# Fitting a nanobody to a Sulfurimonas DUF255 protein

The surface this nanobody covers is made of a strand, a neighbouring helix and nearby loops on a DUF255 domain-containing protein from Sulfurimonas. It mixes hydrophobic side chains with polar groups and exposed backbone.

Target: MKNIILILLFSVFVFADGYRDFAESMSYETSYEVALKRAKEQKKNLMVLMVTNYCPWCSKFEKKTLMDADIDRAIKAKYIPLIINKEEKEFPSFLNVPVVPTTFFIEASTEKPFHQSVGFSNKIDFKNLLDALK

Starting nanobody: QVQLQESGGGLVQAGGSLRLSCAASGSLAGFLQVGWYRQAPGKQRELVAHSTLGFSSLYADSVKGRFTISRDNAKNTVYLQMNSLKPEDTAVYYCNAVNPRGADGAGEYWGQGTQVTVSS

Co-folded model of the target and the binder:
Amino acid sequence: MKNIILILLFSVFVFADGYRDFAESMSYETSYEVALKRAKEQKKNLMVLMVTNYCPWCSKFEKKTLMDADIDRAIKAKYIPLIINKEEKEFPSFLNVPVVPTTFFIEASTEKPFHQSVGFSNKIDFKNLLDALK
Amino acid sequence: QVQLQESGGGLVQAGGSLRLSCAASGSLAGFLQVGWYRQAPGKQRELVAHSTLGFSSLYADSVKGRFTISRDNAKNTVYLQMNSLKPEDTAVYYCNAVNPRGADGAGEYWGQGTQVTVSS
Repeated sequence: MKNIILILLFSVFVFADGYRDFAESMSYETSYEVALKRAKEQKKNLMVLMVTNYCPWCSKFEKKTLMDADIDRAIKAKYIPLIINKEEKEFPSFLNVPVVPTTFFIEASTEKPFHQSVGFSNKIDFKNLLDALK
Repeated sequence: QVQLQESGGGLVQAGGSLRLSCAASGSLAGFLQVGWYRQAPGKQRELVAHSTLGFSSLYADSVKGRFTISRDNAKNTVYLQMNSLKPEDTAVYYCNAVNPRGADGAGEYWGQGTQVTVSS
């Protein structure tokens, strides 16, 4: 008689550090210095998405707007996209904002933001914003 | 809770001017971001002007040099000055404002719209 040992496999829900999973899936940078270097090499500017660990509006923006193929193509035509979690102190202080999601548009050569979009933006409105930006 | 109401629309001949107003029912002092959008019949809504505190205003290429967004916090009003109007500017114009104190993120507010019709 063989005893059957039932092994309970607990599904560890990796507490999705949702921004890192998003960054990997969408090929977003997560290091400001790396993103800046790439922007200079490719003669592009930076788009920086600021998020926190728990942010339902950030998740909505990522899923409903930024993961859209046409939006992603429009972003990458002009920018190196970068996502930064505000609760990680690995970013320039001028990106520290009280509200997330917040998107910065930064001139790579000077490191000066030239525009900012606050909060969630749907695909139509965000595409219009991208078209109006340099 | 803030409500936005546009006014100042109407019929104007090409080359004319209009000033749109967007009155807020509460204080605009806390609003980081204001904007004007427009929608012509059968078309997708498009950005006209976008203003975030601390940055130069942004305009769609089709209106650049002709339109100016501004705000007067004392009057709780956002303006769109529209000069050198063209028939292509015919649309319903909506104002938008974003207050960072909104629940679960930035609070976004929209007006009901005002019709602008530019005759040739």

Residues are numbered sequentially along each chain, without an antibody numbering scheme. All structures and binding outcomes here come from computation, and none is measured. Each design makes one mutation in the running best, which at first is the starting nanobody.

## 1. Glutamine 33 to tyrosine

Does binding get better or worse with glutamine 33 to tyrosine?

Result: Much worse, the prediction says. In the binder's CDR1 loop, Gln33 rests against target Val118 and hydrogen-bonds to its backbone. The tyrosine variant has no reliable modelled placement. A rigid ring probably cannot reproduce the amide's fit against the strand.

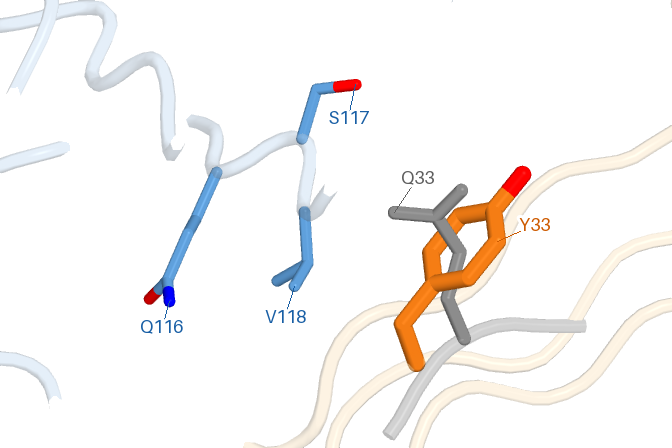
Glutamine 33 to tyrosine beside target Gln116, Ser117 and Val118, with the old side chain gray, the new one orange and the target's residues blue. Throughout, dashed lines are the polar contacts of just the one model drawn; the discussion ignores those that don't recur across predictions.

## 2. Phenylalanine 55 to glutamate

Does phenylalanine 55 to glutamate help or harm binding?

Result: It harms predicted binding badly. The binder's Phe55, in CDR2, lies across target Phe104 and the stretch from Pro113 to Gln116. With glutamate, the binding position becomes uncertain. Burying a charge on this partly hydrophobic patch is likely to be costly.

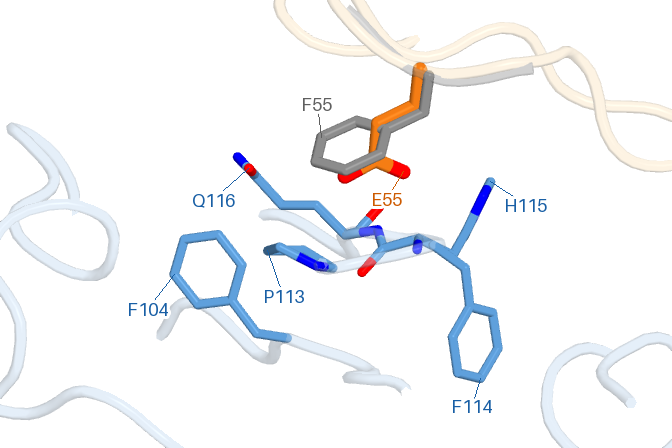
Phenylalanine 55 to glutamate, laid onto the earlier pose, with target Phe104 and Pro113 through Gln116.

## 3. Glutamine 33 to phenylalanine

How does predicted affinity change with glutamine 33 to phenylalanine?

Result: It falls sharply, and no dependable complex emerges. Phenylalanine's side chain cannot replace the hydrogen bond to target Val118. Tyrosine fares poorly even with its hydroxyl, so the site seems to want glutamine's slim shape as well as its polarity.

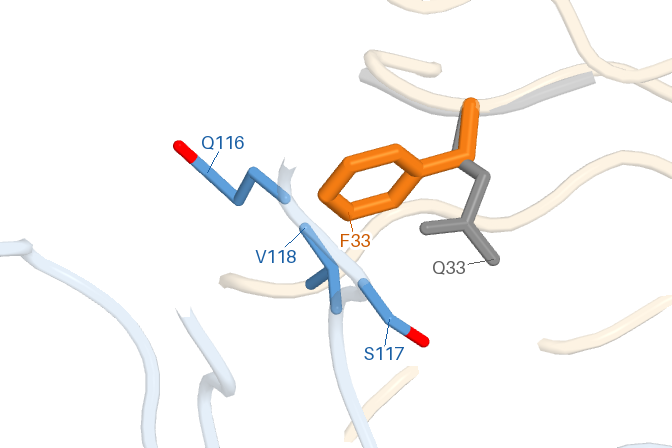
Glutamine 33 to phenylalanine, laid onto the earlier pose, with target Gln116 through Val118.

## 4. Phenylalanine 55 to leucine

Is binding preserved with phenylalanine 55 to leucine?

Result: No, predicted binding is greatly reduced. Leucine keeps the hydrophobic character, yet the variant cannot be placed with confidence. Its shorter, branched side chain may fail to span the target patch around Pro113 and His115 that the ring covers.

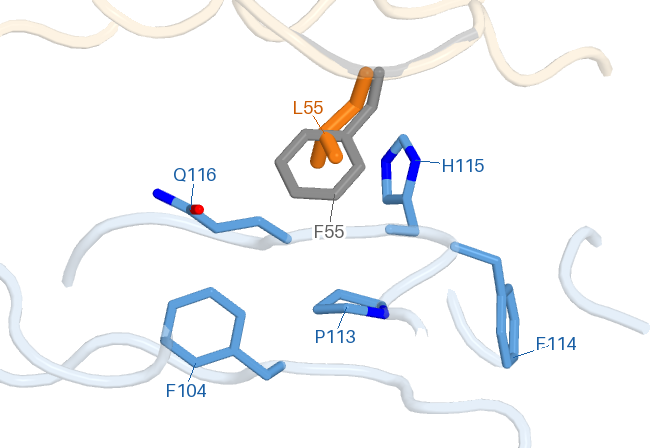
Phenylalanine 55 to leucine, laid onto the earlier pose, with target Phe104 and Pro113 through Gln116.

## 5. Leucine 58 to phenylalanine

Is binding stronger or weaker with leucine 58 to phenylalanine?

Result: Far weaker, by prediction. The binder's Leu58, in CDR2, nestles between His115 on the target's strand and Ala132 and Leu133 at the helix end. Phenylalanine leaves the pose unresolved, perhaps because that space is too tight for a ring.

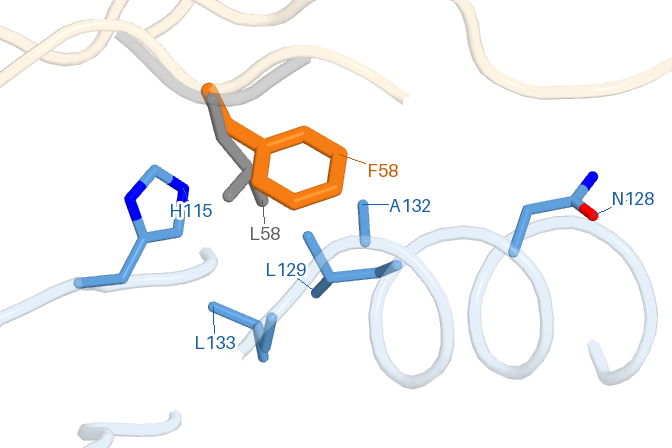
Leucine 58 to phenylalanine, laid onto the earlier pose, with target His115, Leu129, Ala132 and Leu133.

## 6. Serine 56 to glutamate

Is serine 56 to glutamate a help or a hindrance?

Result: It helps predicted binding. Serine and glutamate alike only graze target His115 from this CDR2 position, while binder Leu58 gains contact with target Leu129. The loop may settle differently, but the new side chain's own contacts do not explain the gain. Glu56 joins the running best.

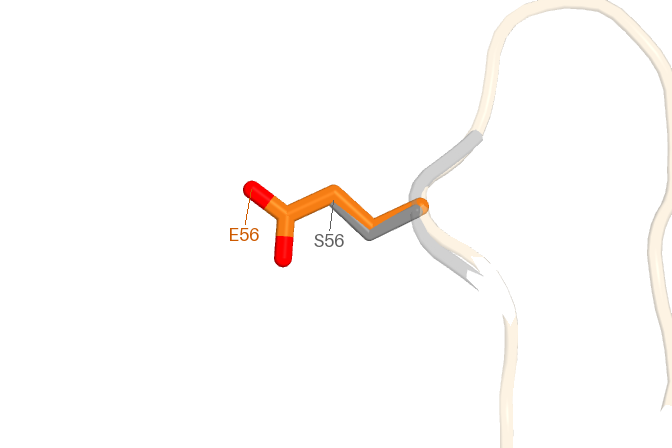
Serine 56 to glutamate, with no target residue close enough to be drawn.

## 7. Tyrosine 59 to methionine

What happens to predicted affinity with tyrosine 59 to methionine?

Result: It drops steeply. The binder's Tyr59, in CDR2, just brushes target Ala132, yet methionine leaves no trustworthy pose. So light a contact does not account for the loss; the ring may instead support the nanobody's own structure.

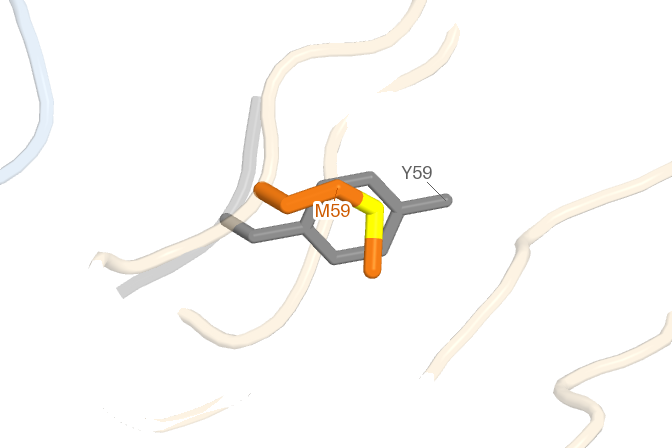
Tyrosine 59 to methionine, with no target residue near enough to show.

## 8. Proline 100 to phenylalanine

Does binding hold up with proline 100 to phenylalanine?

Result: No, it is predicted to be much weaker. The binder's Pro100, in CDR3, touches target Val99. Phenylalanine keeps that contact and also reaches target Pro98, while binder Phe55 loses touch with target Phe104. Proline's stiffening of the loop may be worth more than the added contact.

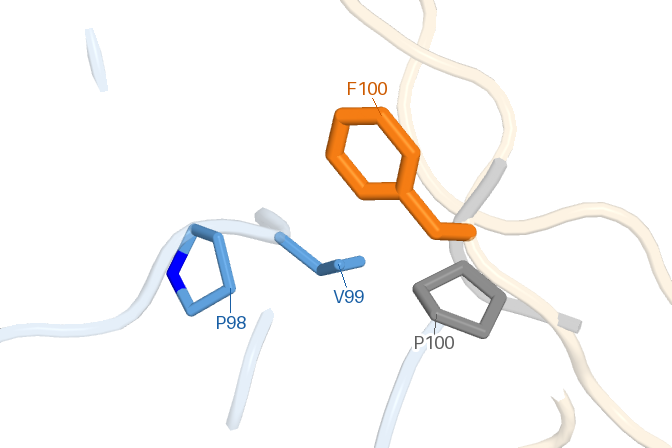
Proline 100 to phenylalanine beside target Pro98 and Val99.

## 9. Alanine 106 to tyrosine

Does binding improve or worsen with alanine 106 to tyrosine?

Result: It improves greatly in the prediction. The binder's Ala106, in CDR3, makes no lasting contact. Tyrosine settles against target Trp57, Val99 and Gly119 and hydrogen-bonds to the backbone of Phe120. A ring with a polar tip plausibly suits this site, where hydrophobic surface adjoins exposed backbone.

Nearby, binder Asp104 gains a salt bridge to target Lys86 and a backbone hydrogen bond with target Pro98. In the binder's framework, Leu47 takes over from Arg45 in making a backbone hydrogen bond to target Asn128. Tyr106 is carried forward alongside Glu56.

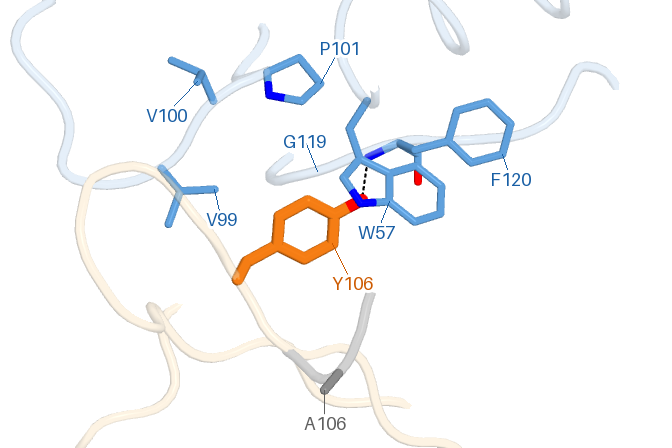
Alanine 106 to tyrosine, with the old binder laid onto the new pose, beside target Trp57, Val99, Gly119 and Phe120.

## 10. Phenylalanine 55 to tryptophan

Does phenylalanine 55 to tryptophan aid or impair binding?

Result: It severely impairs predicted binding. In the running best, Phe55 covers target Pro113 through Gln116. Tryptophan is aromatic too, but gives no convincing placement, which suggests that its double ring is too broad.

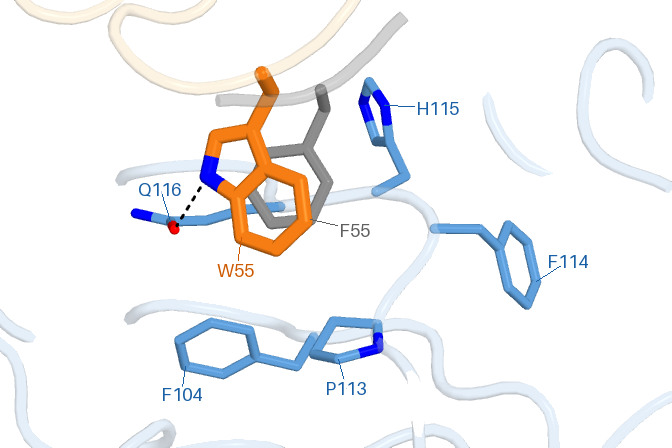
Phenylalanine 55 to tryptophan beside target Phe104 and Pro113 through Gln116.

## 11. Leucine 58 to tyrosine

How does predicted affinity respond to leucine 58 to tyrosine?

Result: It falls a long way. Leu58 now fits among target His115, Leu129, Ala132 and Leu133, and tyrosine puts the whole pose in doubt. This echoes phenylalanine and strengthens the inference that the space cannot take a ring.

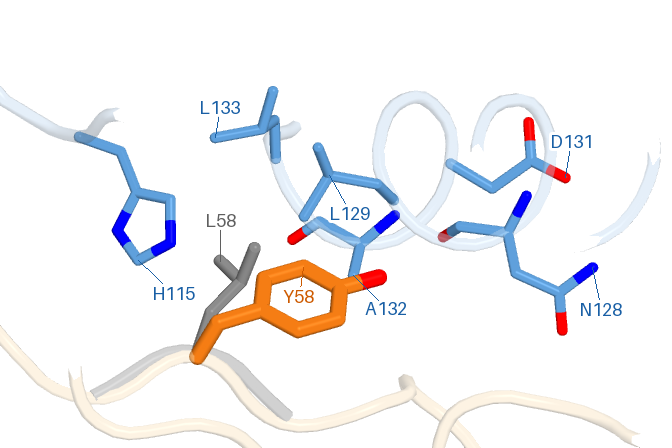
Leucine 58 to tyrosine, laid onto the earlier pose, with target His115, Leu129, Ala132 and Leu133.

## 12. Threonine 52 to proline

Is binding maintained with threonine 52 to proline in the nanobody?

Result: Maintained and improved, according to the prediction. The binder's Thr52, in CDR2, leans on target Gln116; its starting hydrogen bond to that backbone is already absent from the running best. Proline touches both His115 and Gln116, and its compact ring may steady the loop.

Binder His50 shifts its packing from target His115 to Ser117, while binder Pro100 and Asp104 lose packing against target Val99 and Val100, respectively. Pro52 is kept, together with Glu56 and Tyr106.

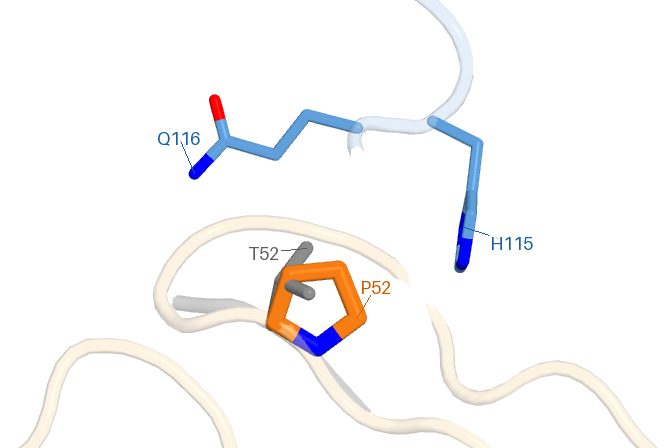
Threonine 52 to proline beside target His115 and Gln116.

## 13. Aspartate 104 to serine

Is binding better or worse with aspartate 104 to serine?

Result: Neither, as far as the prediction can tell. The binder's Asp104, in CDR3, touches target Thr52 and forms a salt bridge with target Lys86. Serine gives up both but keeps the backbone hydrogen bond, which by now is with target Val100. The salt bridge appears dispensable, perhaps because water competes for those charges. The running best retains aspartate.

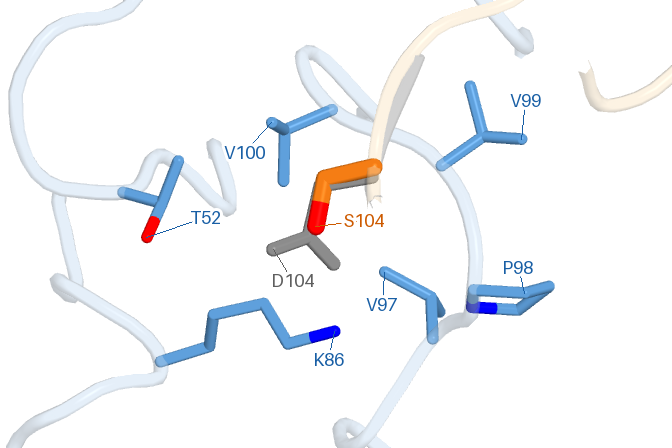
Aspartate 104 to serine with target Thr52, Lys86 and Val97 through Val100.

## 14. Proline 52 to phenylalanine

Does proline 52 to phenylalanine help or hurt binding?

Result: It hurts predicted binding greatly. The binder's Pro52 sits close against target His115 and Gln116, and with phenylalanine no credible pose is found. Since threonine and proline both fit, the likely problem is bulk.

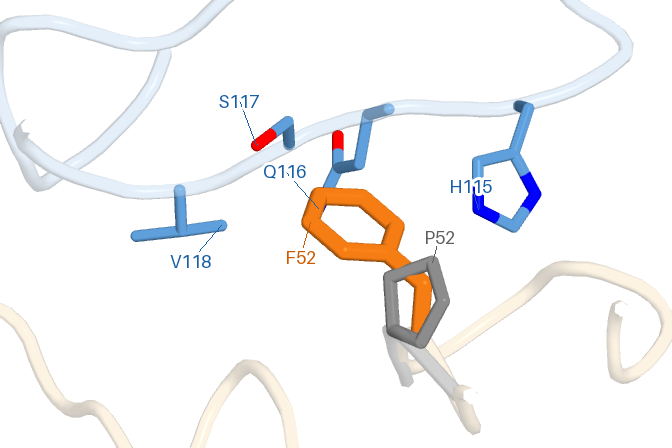
Proline 52 to phenylalanine, laid onto the earlier pose, with target His115 through Val118.

## 15. Phenylalanine 55 to methionine

What does phenylalanine 55 to methionine do to predicted affinity?

Result: It holds about steady. Methionine keeps the ring's contacts with target Pro113, His115 and Gln116, losing only Phe114. Its long, flexible chain may follow the surface in a way leucine cannot, although leucine is tested in a different background. Phe55 stays.

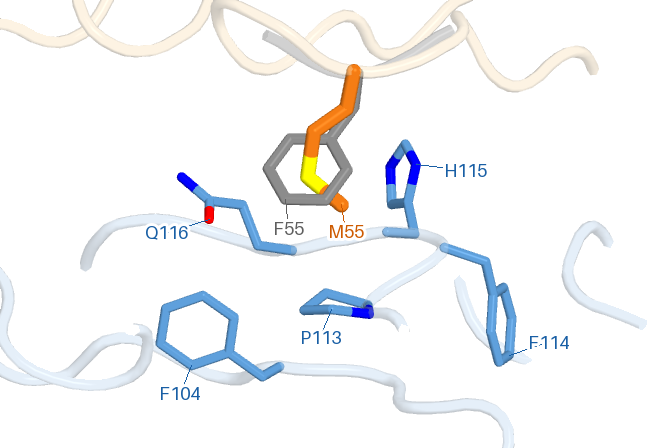
Phenylalanine 55 to methionine beside target Phe104 and Pro113 through Gln116.

## What this target wants

The best design overall is design 12, which is predicted to bind far better than the start and has a confidently modelled interface. It combines serine 56 to glutamate, alanine 106 to tyrosine and threonine 52 to proline.

Final nanobody: QVQLQESGGGLVQAGGSLRLSCAASGSLAGFLQVGWYRQAPGKQRELVAHSPLGFESLYADSVKGRFTISRDNAKNTVYLQMNSLKPEDTAVYYCNAVNPRGADGYGEYWGQGTQVTVSS

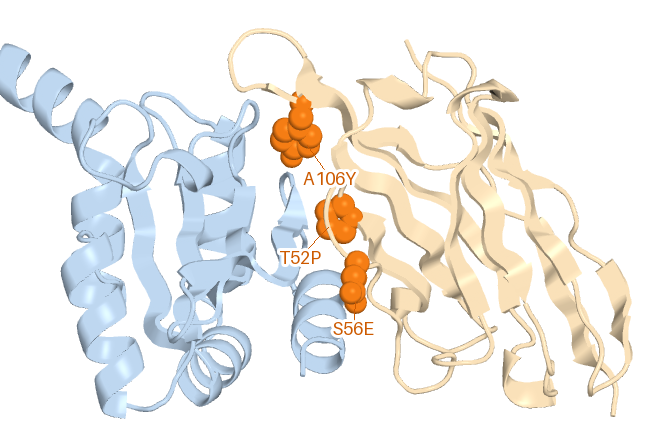
The final complex, with the target pale blue, the binder pale orange and the side chains that differ from the start as orange spheres.

Along the target's strand, the predictions favor a close fit: binder Gln33 hydrogen-bonding to the Val118 backbone, a compact proline at binder position 52, and phenylalanine or methionine at 55. Leucine suits binder position 58, between strand and helix. The largest predicted gain comes from tyrosine at binder position 106, which reaches target Trp57 and the Phe120 backbone.

The predictions also favor binder Glu56, Tyr59 and Pro100, for reasons their contacts leave unclear, while position 104 can do without its charge. Binder Arg45 and Leu47 meet the target's helix at Asp125, Asn128 and Leu129, and His50 hydrogen-bonds to target His115, though no design tests these positions.

The substitutions to avoid, on these predictions, are aromatic rings at binder positions 33, 52, 58 and 100, methionine at 59, and glutamate, leucine or tryptophan at 55. Added bulk is favored only where the binder leaves room unused beside the target.